Side-chain replacements in a minibinder against a Corynebacterium YbjN domain-containing protein

Target sequence: MARRSHPAALRIFEAVHAWLRSVRLPVRFGHESFLVTTDHAAVEITYDPYRDALVVHGMWPKEATVDTLERLTNFVDFWNVNRIQPIGYMLTGEDASLGVGCVVHLPDASQCSAEELGDAVDHYLAMVDIFFIEMEHFLPDVCGTTVDHHPYMLRLPTMPIIESPPR

Starting binder, 74 residues: MAELFLAQARYLLERGRLLEERRTPDGYVIRYLETPDGDRYILVISPSGRPVAIARVVRREMLDVIEFIQRRRR

A model of the two together, with the target as the first chain:
């Protein structure tokens, strides 16, 4: 039985949804989240009620290969030392898949106006794109592109993928 | 490729120094670990005790993110 969301969650989701519609980004809905595909990332936007944070989580829509592992690790490590956000990470799943993700968050999201929430999403989507653009410049010989029909962000093997909008 | 995952998971279980551990309500265990060479990882362990994911991280803040994501799966 699902527990009631944080009181601010509905307002935050409504504000983010209105902003996404205003910029005409194609949006799908995940479990209490928005799923957005940019040119460079599969992005999930959600609200963490335990930390009162709006979370923007980007996943590289391609799969890393063993041949690129060392370079990707070096890039992610270097990025995280030199940048506050987004925080990059490497993910290896049970099926030995190799993914790269990054995350950025807005603290105190319940205290933000709808305009501030929209501005944050705008900036954070750009930050996620910049992360992957710079990573791809670092690795110009990336293996072929795979676009996931389920733009789910974190590649944990047990994470459900939800495509349908909540009704 | 599955052999690489299992080898890395076993290495983390045998040689990783546990920095912090969290549990989800449905029984997943999330361990923040440091290897002898100073690298940091998060190891996700299913309720049955099987490793299911490894994330290489530099920043502790990723523990909060991974815990949140794992909890939302339900």
């Amino acid at each position: 039985m699902a527990r009631r969301s944080h009181p601010a969650a509905l307002r935050i989701f409504e504000a983010v949804h209105a902003w996404l519609r205003s910029v005409r980004l194609p949006v799908r809905f995940g479990h209490e989240s928005f799923l957005v595909t940019t040119d460079h990332a599969a992005v999930e936007i959600t609200y963490d009620p335990y930390r009162d944070a709006l979370v923007v989580h980007g996943m590289w829509p391609k799969e890393a290969t063993v041949d690129t592992l060392e370079r990707l690790t070096n890039f992610v490590d270097f990025w995280n030392v030199n940048r506050i956000q987004p925080i990059g990470y490497m993910l290896t799943g049970e099926d030995a898949s190799l993914g790269v993700g990054c995350v950025v968050h807005l603290p105190d999201a319940s205290q933000c106006s709808a305009e501030e929430l929209g501005d944050a999403v705008d900036h954070y989507l750009a930050m996620v794109d910049i992360f992957f653009i710079e990573m791809e410049h670092f690795l110009p010989d990336v293996c072929g592109t795979t676009v996931d029909h389920h733009p789910y962000m974190l590649r944990l093997p047990t994470m459900p993928i939800i495509e349908s909008p909540p009704r | 490729m599955a052999e690489l995952f299992l080898a890395q998971a076993r290495y983390l279980l045998e040689r990783g120094r546990l920095l912090e551990e969290r549990r989800t309500p449905d029984g997943y265990v999330i361990r923040y670990l440091e290897t002898p060479d100073g690298d940091r990882y998060i190891l996700v362990i299913s309720p049955s005790g099987r490793p299911v994911a490894i994330a290489r991280v530099v920043r502790r803040e990723m523990l909060d993110v991974i815990e949140f994501i794992q909890r939302r799966r339900r």

The site spanned target strands carrying hydrophobic residues such as Val55, Ile87 and Val103 and polar ones such as Glu44 and His57, along with nearby loops and a helical stretch around Asp77. All structures and binding outcomes here were computed, and none came from an experiment. Every replacement was made in the binder.

Step 1 introduced p.Asp64Ile and p.Glu67Ala in the second helix. The starting binder had no reliable placement, so neither acid had assignable contacts. Put simply, the pair was predicted to make it stick less tightly. The variant could not be placed either, leaving the loss unexplained, and the start remained the working design.

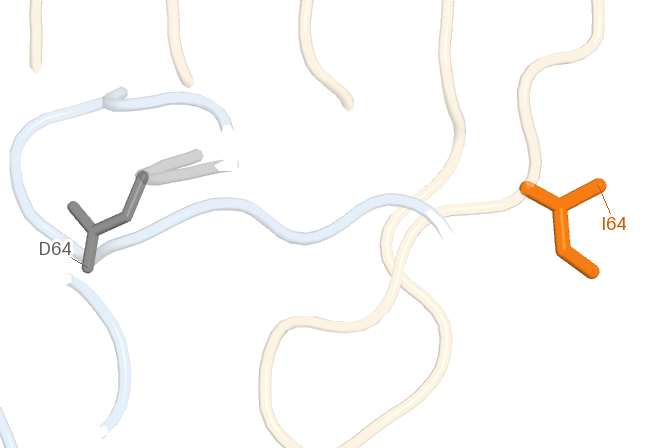
Position 64 with p.Asp64Ile, the old binder overlaid on the new pose: old side chain gray, new one orange, and no target residue (otherwise blue) near enough to draw. Throughout, dashed lines are the polar contacts of just the one model drawn; the text goes by what most predictions agree on, which may be fewer bonds.

Step 2 combined p.Val57Ala in a loop with p.Val65Tyr in the second helix, again without known prior contacts. Swapping these in gave a stronger predicted binder, which became the working design. A defined pose emerged, with Tyr65 against target Val55 and Val103 and Ala57 making no lasting contact. Covering those valines may have helped, but neither replacement was isolated.

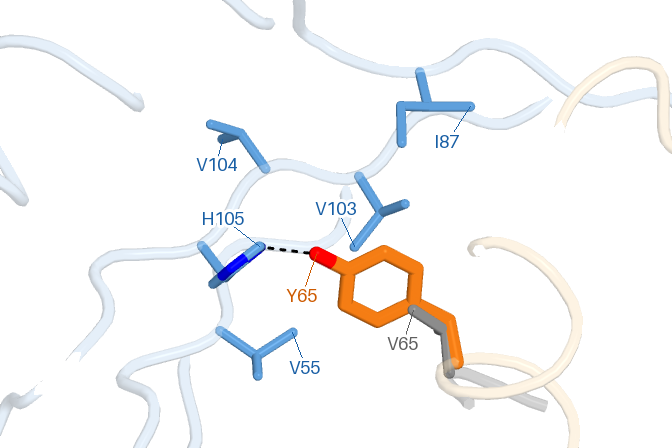
The p.Val65Tyr replacement near target Val55, Ile87, Val103 and His105.

Step 3 made p.Ala2Leu and p.Glu61Lys. Ala2, in the first helix, had grazed target Glu94 and Ala96, while Glu61, in the second, lay against target Ile87. With both, the modelled binder appeared to hold less tightly. Its placement became uncertain, perhaps through added bulk or reversed charge.

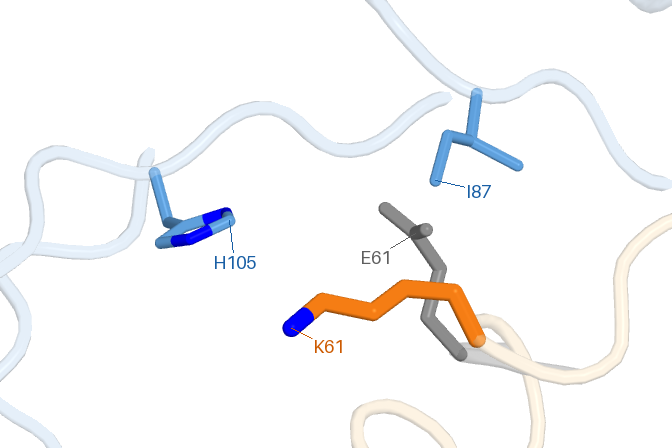
The p.Glu61Lys replacement beside target Ile87 and His105.

Step 4 tried p.Met62Gln, where the second-helix methionine had touched target Ile87, Tyr89 and Val103. Predicted affinity stayed about the same, and Met62 was retained. Gln62 kept the Ile87 contact and hydrogen-bonded to the backbone of target Gly88, possibly offsetting lost hydrophobic packing.

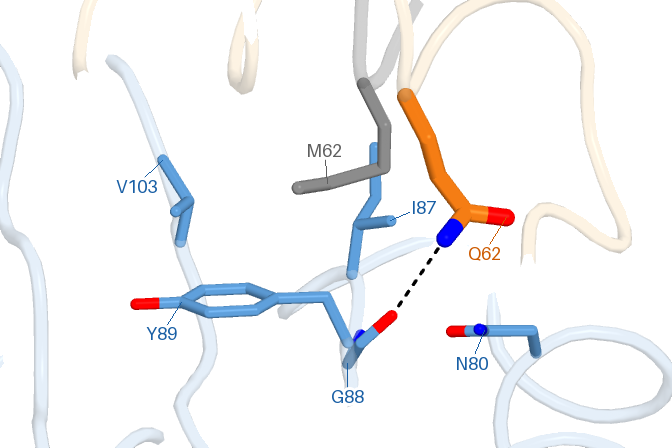
The p.Met62Gln replacement among target Ile87, Gly88, Tyr89 and Val103.

Step 5 paired p.Phe5Trp with p.Val52Leu. Phe5, in the first helix, had rested on target Thr92, Gly93 and Glu94, and Val52, in the fourth strand, had shared a backbone hydrogen bond with Glu94. The prediction was unfavorable. No dependable pose remained, suggesting that one or both larger side chains fitted poorly.

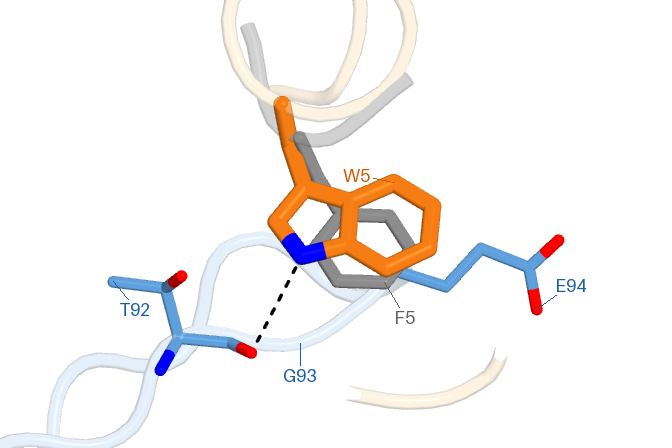
The p.Phe5Trp replacement beside target Thr92, Gly93 and Glu94.

Step 6 made p.Arg59Ile and p.Phe68Ile. Loop residue Arg59 had hydrogen-bonded to the target backbone at Ile84 and touched Ile87; second-helix Phe68 had covered target Thr46, Tyr47 and Asp48. The computed change in binding was a large decrease. The pose became unreliable, plausibly because isoleucine offers neither arginine's hydrogen-bond donors nor a broad ring.

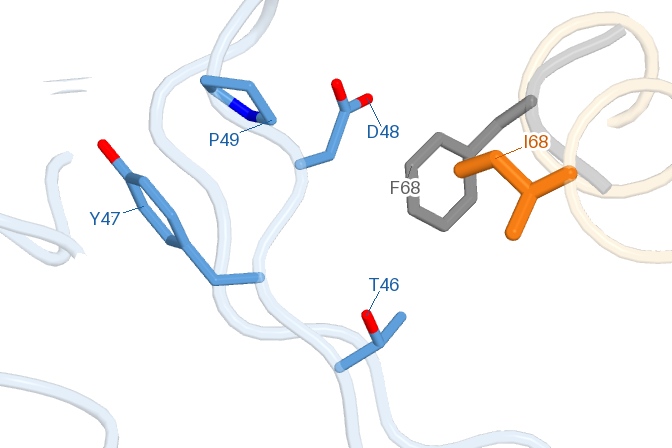
The p.Phe68Ile replacement near target Thr46, Tyr47 and Asp48.

Step 7 combined p.Arg56Glu with p.Phe68Ile. Fourth-strand Arg56 had touched target Thr73, formed a salt bridge with Asp77 and paired with the Met90 backbone. In short, the binder was predicted to stick far less tightly. It had no settled placement. Repulsion from Asp77 was plausible, though the Phe68 loss shared with step 6 could also account for it.

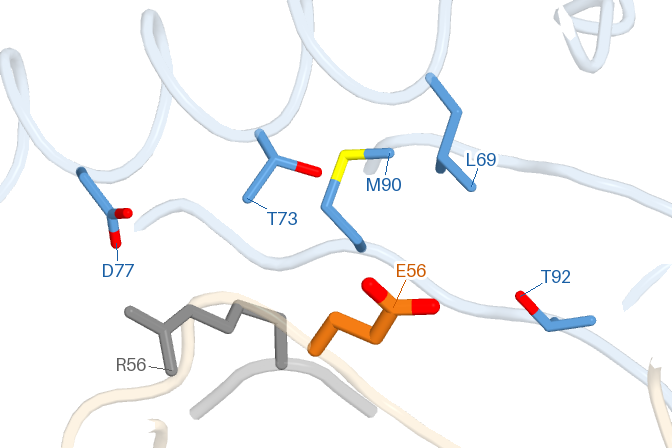
The p.Arg56Glu replacement near target Thr73, Asp77 and Met90.

Step 8 tried p.Ala55Arg at a fourth-strand alanine that had only brushed target Met90 and Leu91. Swapping in arginine left a much weaker predicted binder. No clear pose survived, probably because a long, charged side chain could not fit where the strands met.

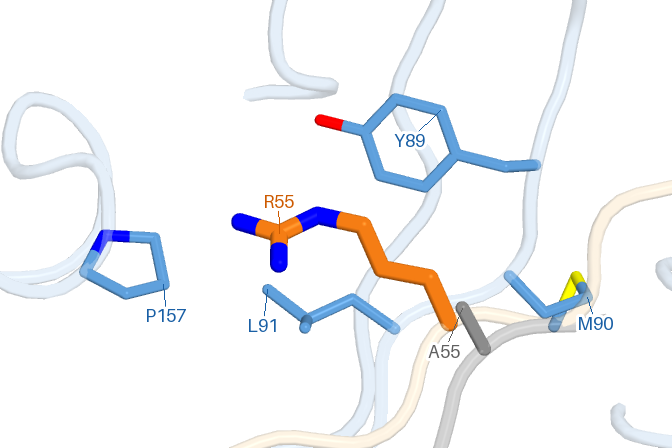
The p.Ala55Arg replacement among target Tyr89, Met90, Leu91 and Pro157.

Step 9 introduced p.Ile54Met and p.Arg73Tyr. Fourth-strand Ile54 had paired with the backbone of target Thr92, and Arg73, near the second helix's end, had touched target Pro157. With these, the modelled binder appeared to hold more tightly and became the working design. The pose shifted, pairing Met54 with target Met90 and moving binder Phe5 onto target Met90 and Leu98. Tyr73 hydrogen-bonded to target Glu44 and His57 and lay against Leu156 and Met159, a mixed patch that seemed to suit a hydroxyl-bearing ring.

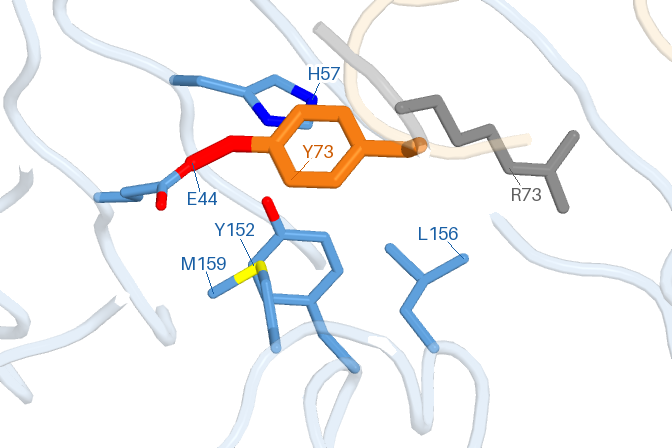
The p.Arg73Tyr replacement near target Glu44, His57, Leu156 and Met159, with the old binder overlaid on the new pose.

Step 10 made p.Val52Phe and p.Arg56Tyr. Val52 had paired with target Thr92; Arg56 had contacted target Asp77, Asn80 and Val81. Predicted affinity went down. The strand slid, pairing Phe52 with target Glu94 and Tyr56 with target Met90. Tyr56 also hydrogen-bonded to Asp77, so the contacts did not readily explain the decline.

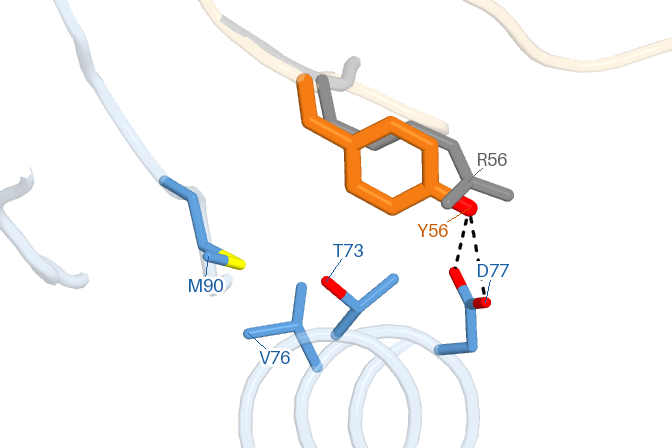
The p.Arg56Tyr replacement near target Thr73, Val76, Asp77 and Met90, with the old binder overlaid.

Step 11 paired p.Phe5Met with p.Arg56Val. Phe5 had rested on target Met90, Thr92 and Leu98, and Arg56 on target Asp77 and Val81. The prediction was strongly unfavorable. Met5 touched target Leu91 and Thr92, Val56 did not reach Val81, and binder Tyr73 lost its hydrogen bond to target His57. Reduced packing may have loosened the wider interface.

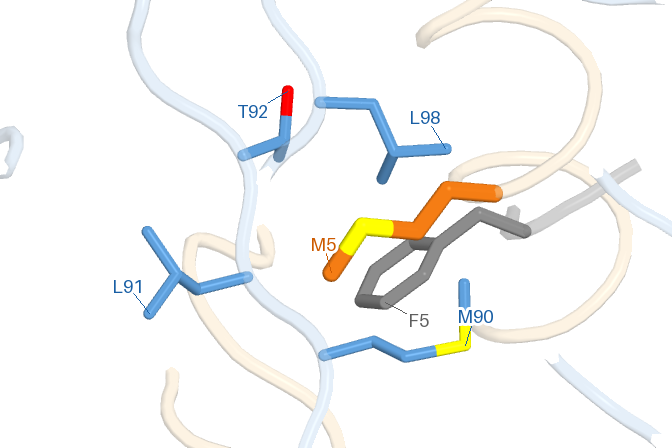
The p.Phe5Met replacement among target Met90, Leu91, Thr92 and Leu98.

Step 12 made p.Arg59Gln and p.Ile66Asp. Arg59 had hydrogen-bonded to the backbone of target Ile84, and second-helix Ile66 had leaned on target Tyr89. Computed binding showed a large decrease. The variant could not be placed reliably; burying an acid or shortening the loop's donor could each have been costly.

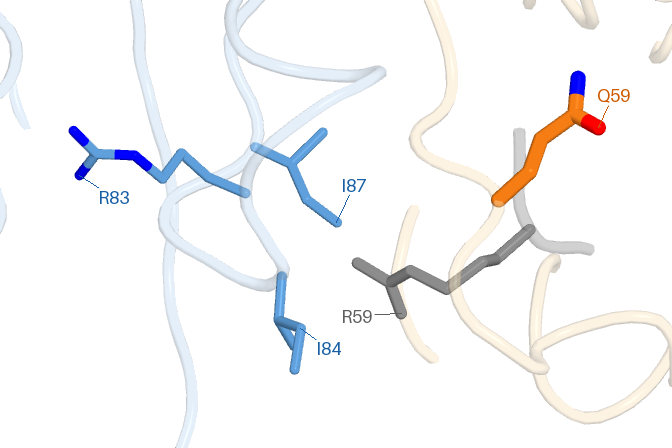
The p.Arg59Gln variant laid onto the earlier pose, near target Arg83, Ile84 and Ile87.

Step 13 combined p.Phe5Gly, removing the ring beside target Thr92 and Leu98, with p.Val58Leu, at a loop residue touching target Val81. Put simply, the binder was expected to stick far less tightly. The pose moved, and Leu58 still touched Val81 while Gly5 held nothing steadily. Glycine may have cost both packing and helix stability.

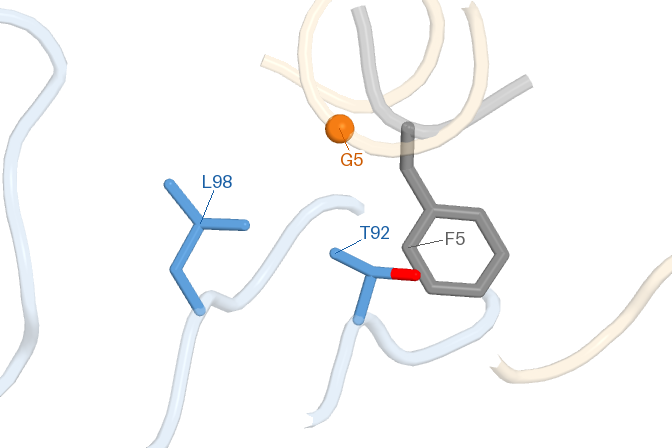
The p.Phe5Gly replacement near target Thr92 and Leu98, with the old binder overlaid.

Step 14 tried the reversion p.Met54Ile, where methionine had paired with target Met90. Swapping isoleucine back gave a much weaker predicted binder. The backbone pairing returned to target Thr92 as the pose shifted. This isolated a contribution from Met54, perhaps through its flexible, unbranched side chain, though backbone contacts alone did not explain it.

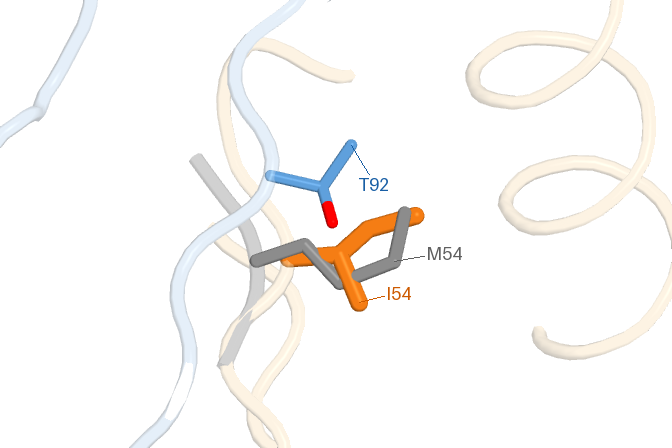
The p.Met54Ile replacement beside target Thr92, with the old binder overlaid.

Step 15 made p.Tyr65Val and p.Tyr73Asp. Tyr65 had hydrogen-bonded to target Gln85 and touched Ile87, Val103 and His105; Tyr73 had occupied the patch around target Glu44 and His57. With both, the modelled binder appeared to hold far less tightly. In a shifted pose, Val65 kept Val103 and His105, while Asp73 had no stable partner, possibly being repelled by Glu44.

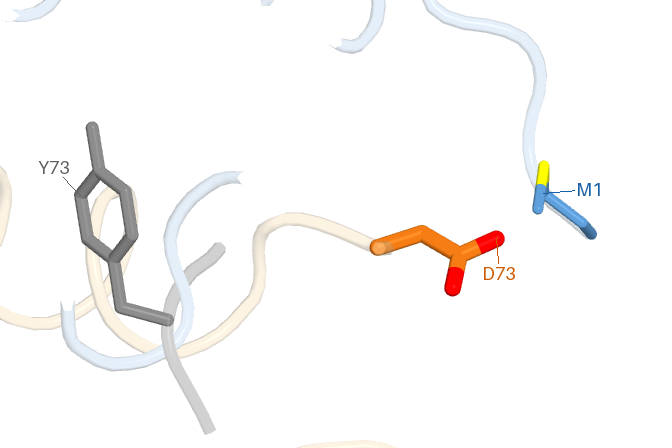
The p.Tyr73Asp replacement with target Met1, the old binder overlaid.

Step 16 tried p.Tyr65Val alone, removing the ring that had reached target Gln85 and His105. Predicted affinity rose sharply, and this became the working design. The pose shifted, seating Val65 on target Ile87 and Val103 and returning binder Phe5 to target Gly93 and Glu94. Compact valine apparently fitted better once Met54 and Tyr73 were present. The comparison also pointed to Asp73 as the liability in step 15.

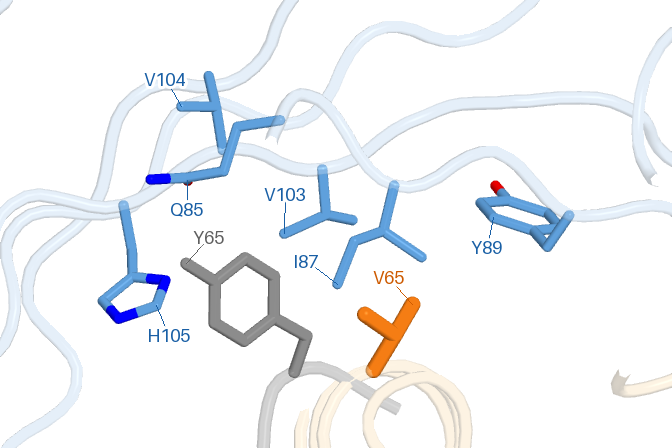
The p.Tyr65Val replacement among target Gln85, Ile87, Val103 and His105.

Step 17 paired p.Pro25Ser with p.Tyr73Asp. Loop residue Pro25 had skimmed target Tyr50, while Tyr73 had still engaged target Glu44, His57, Leu156 and Met159. The prediction was strongly unfavorable. The pose moved and neither new residue kept a steady contact. As in step 15, exchanging Tyr73 for an acid was the likelier cause.

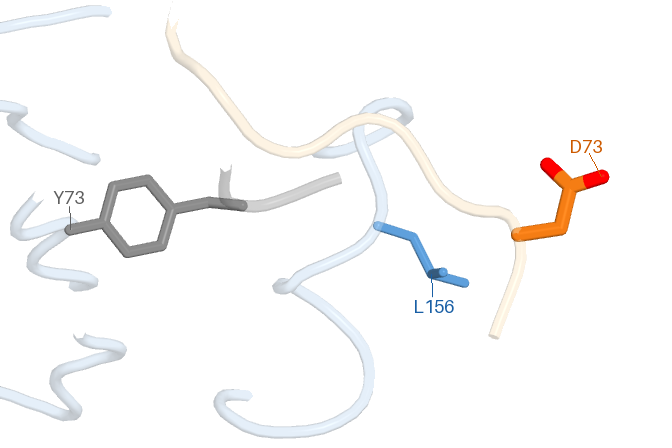
The p.Tyr73Asp replacement near target Leu156, with the old binder overlaid.

Step 18 made p.Val58Tyr and p.Arg72Lys. Val58 had touched target Asp77 and Val81. Second-helix Arg72 had hydrogen-bonded to target Ser33 and the His31 backbone, touched Thr46 and formed a salt bridge with Glu44. The computed change was a large decrease in binding. Tyr58 only grazed Asp77, and Lys72 lost Ser33 and Glu44. Lysine probably could not span arginine's several partners, although the bulkier Tyr58 may also have mattered.

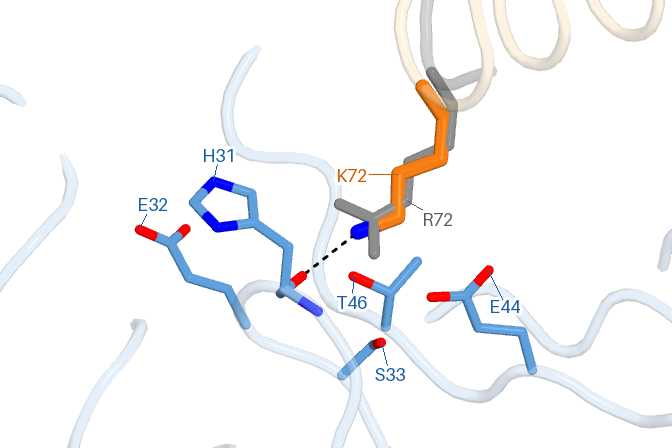
The p.Arg72Lys replacement among target His31, Ser33, Glu44 and Thr46.

The best design overall came from step 16. It carried p.Ile54Met, p.Val57Ala and p.Arg73Tyr, with position 65 back to its original valine. Its interface was modelled with confidence, and its predicted binding was far better than the start's.

Final sequence: MAELFLAQARYLLERGRLLEERRTPDGYVIRYLETPDGDRYILVISPSGRPVAMARAVRREMLDVIEFIQRRYR

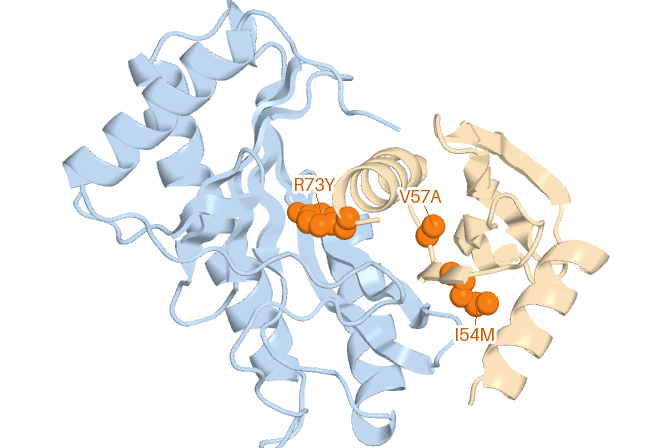
The final complex, target pale blue and binder pale orange, with side chains differing from the start as orange spheres.

The predictions favored a binder whose fourth strand paired with the target backbone, Val52 with target Glu94 and Met54 with target Thr92. Single replacements supported methionine over isoleucine at 54, small alanine at 55 and, in the final setting, compact valine at 65. Along the second helix, the favored design placed aromatic Phe68 over target Thr46 and Val55, Arg72 among target His31, Ser33 and Glu44, and Tyr73 where it could both pack and hydrogen-bond. Binder Asp64 and Arg71 added salt bridges to target Arg51 and Asp48, respectively, and position 62 had tolerated glutamine in an earlier design.

With less certainty, since they were changed only in pairs, the predictions also favored keeping Phe5, Arg56 opposite target Asp77, compact Val58, hydrophobic Ile66 and Arg59 as a donor to the target backbone. They argued against arginine at 55 and aspartate at 73 and, more tentatively, against acids at 56 or 66, extra bulk at 52 or 58, and losing the ring at 68.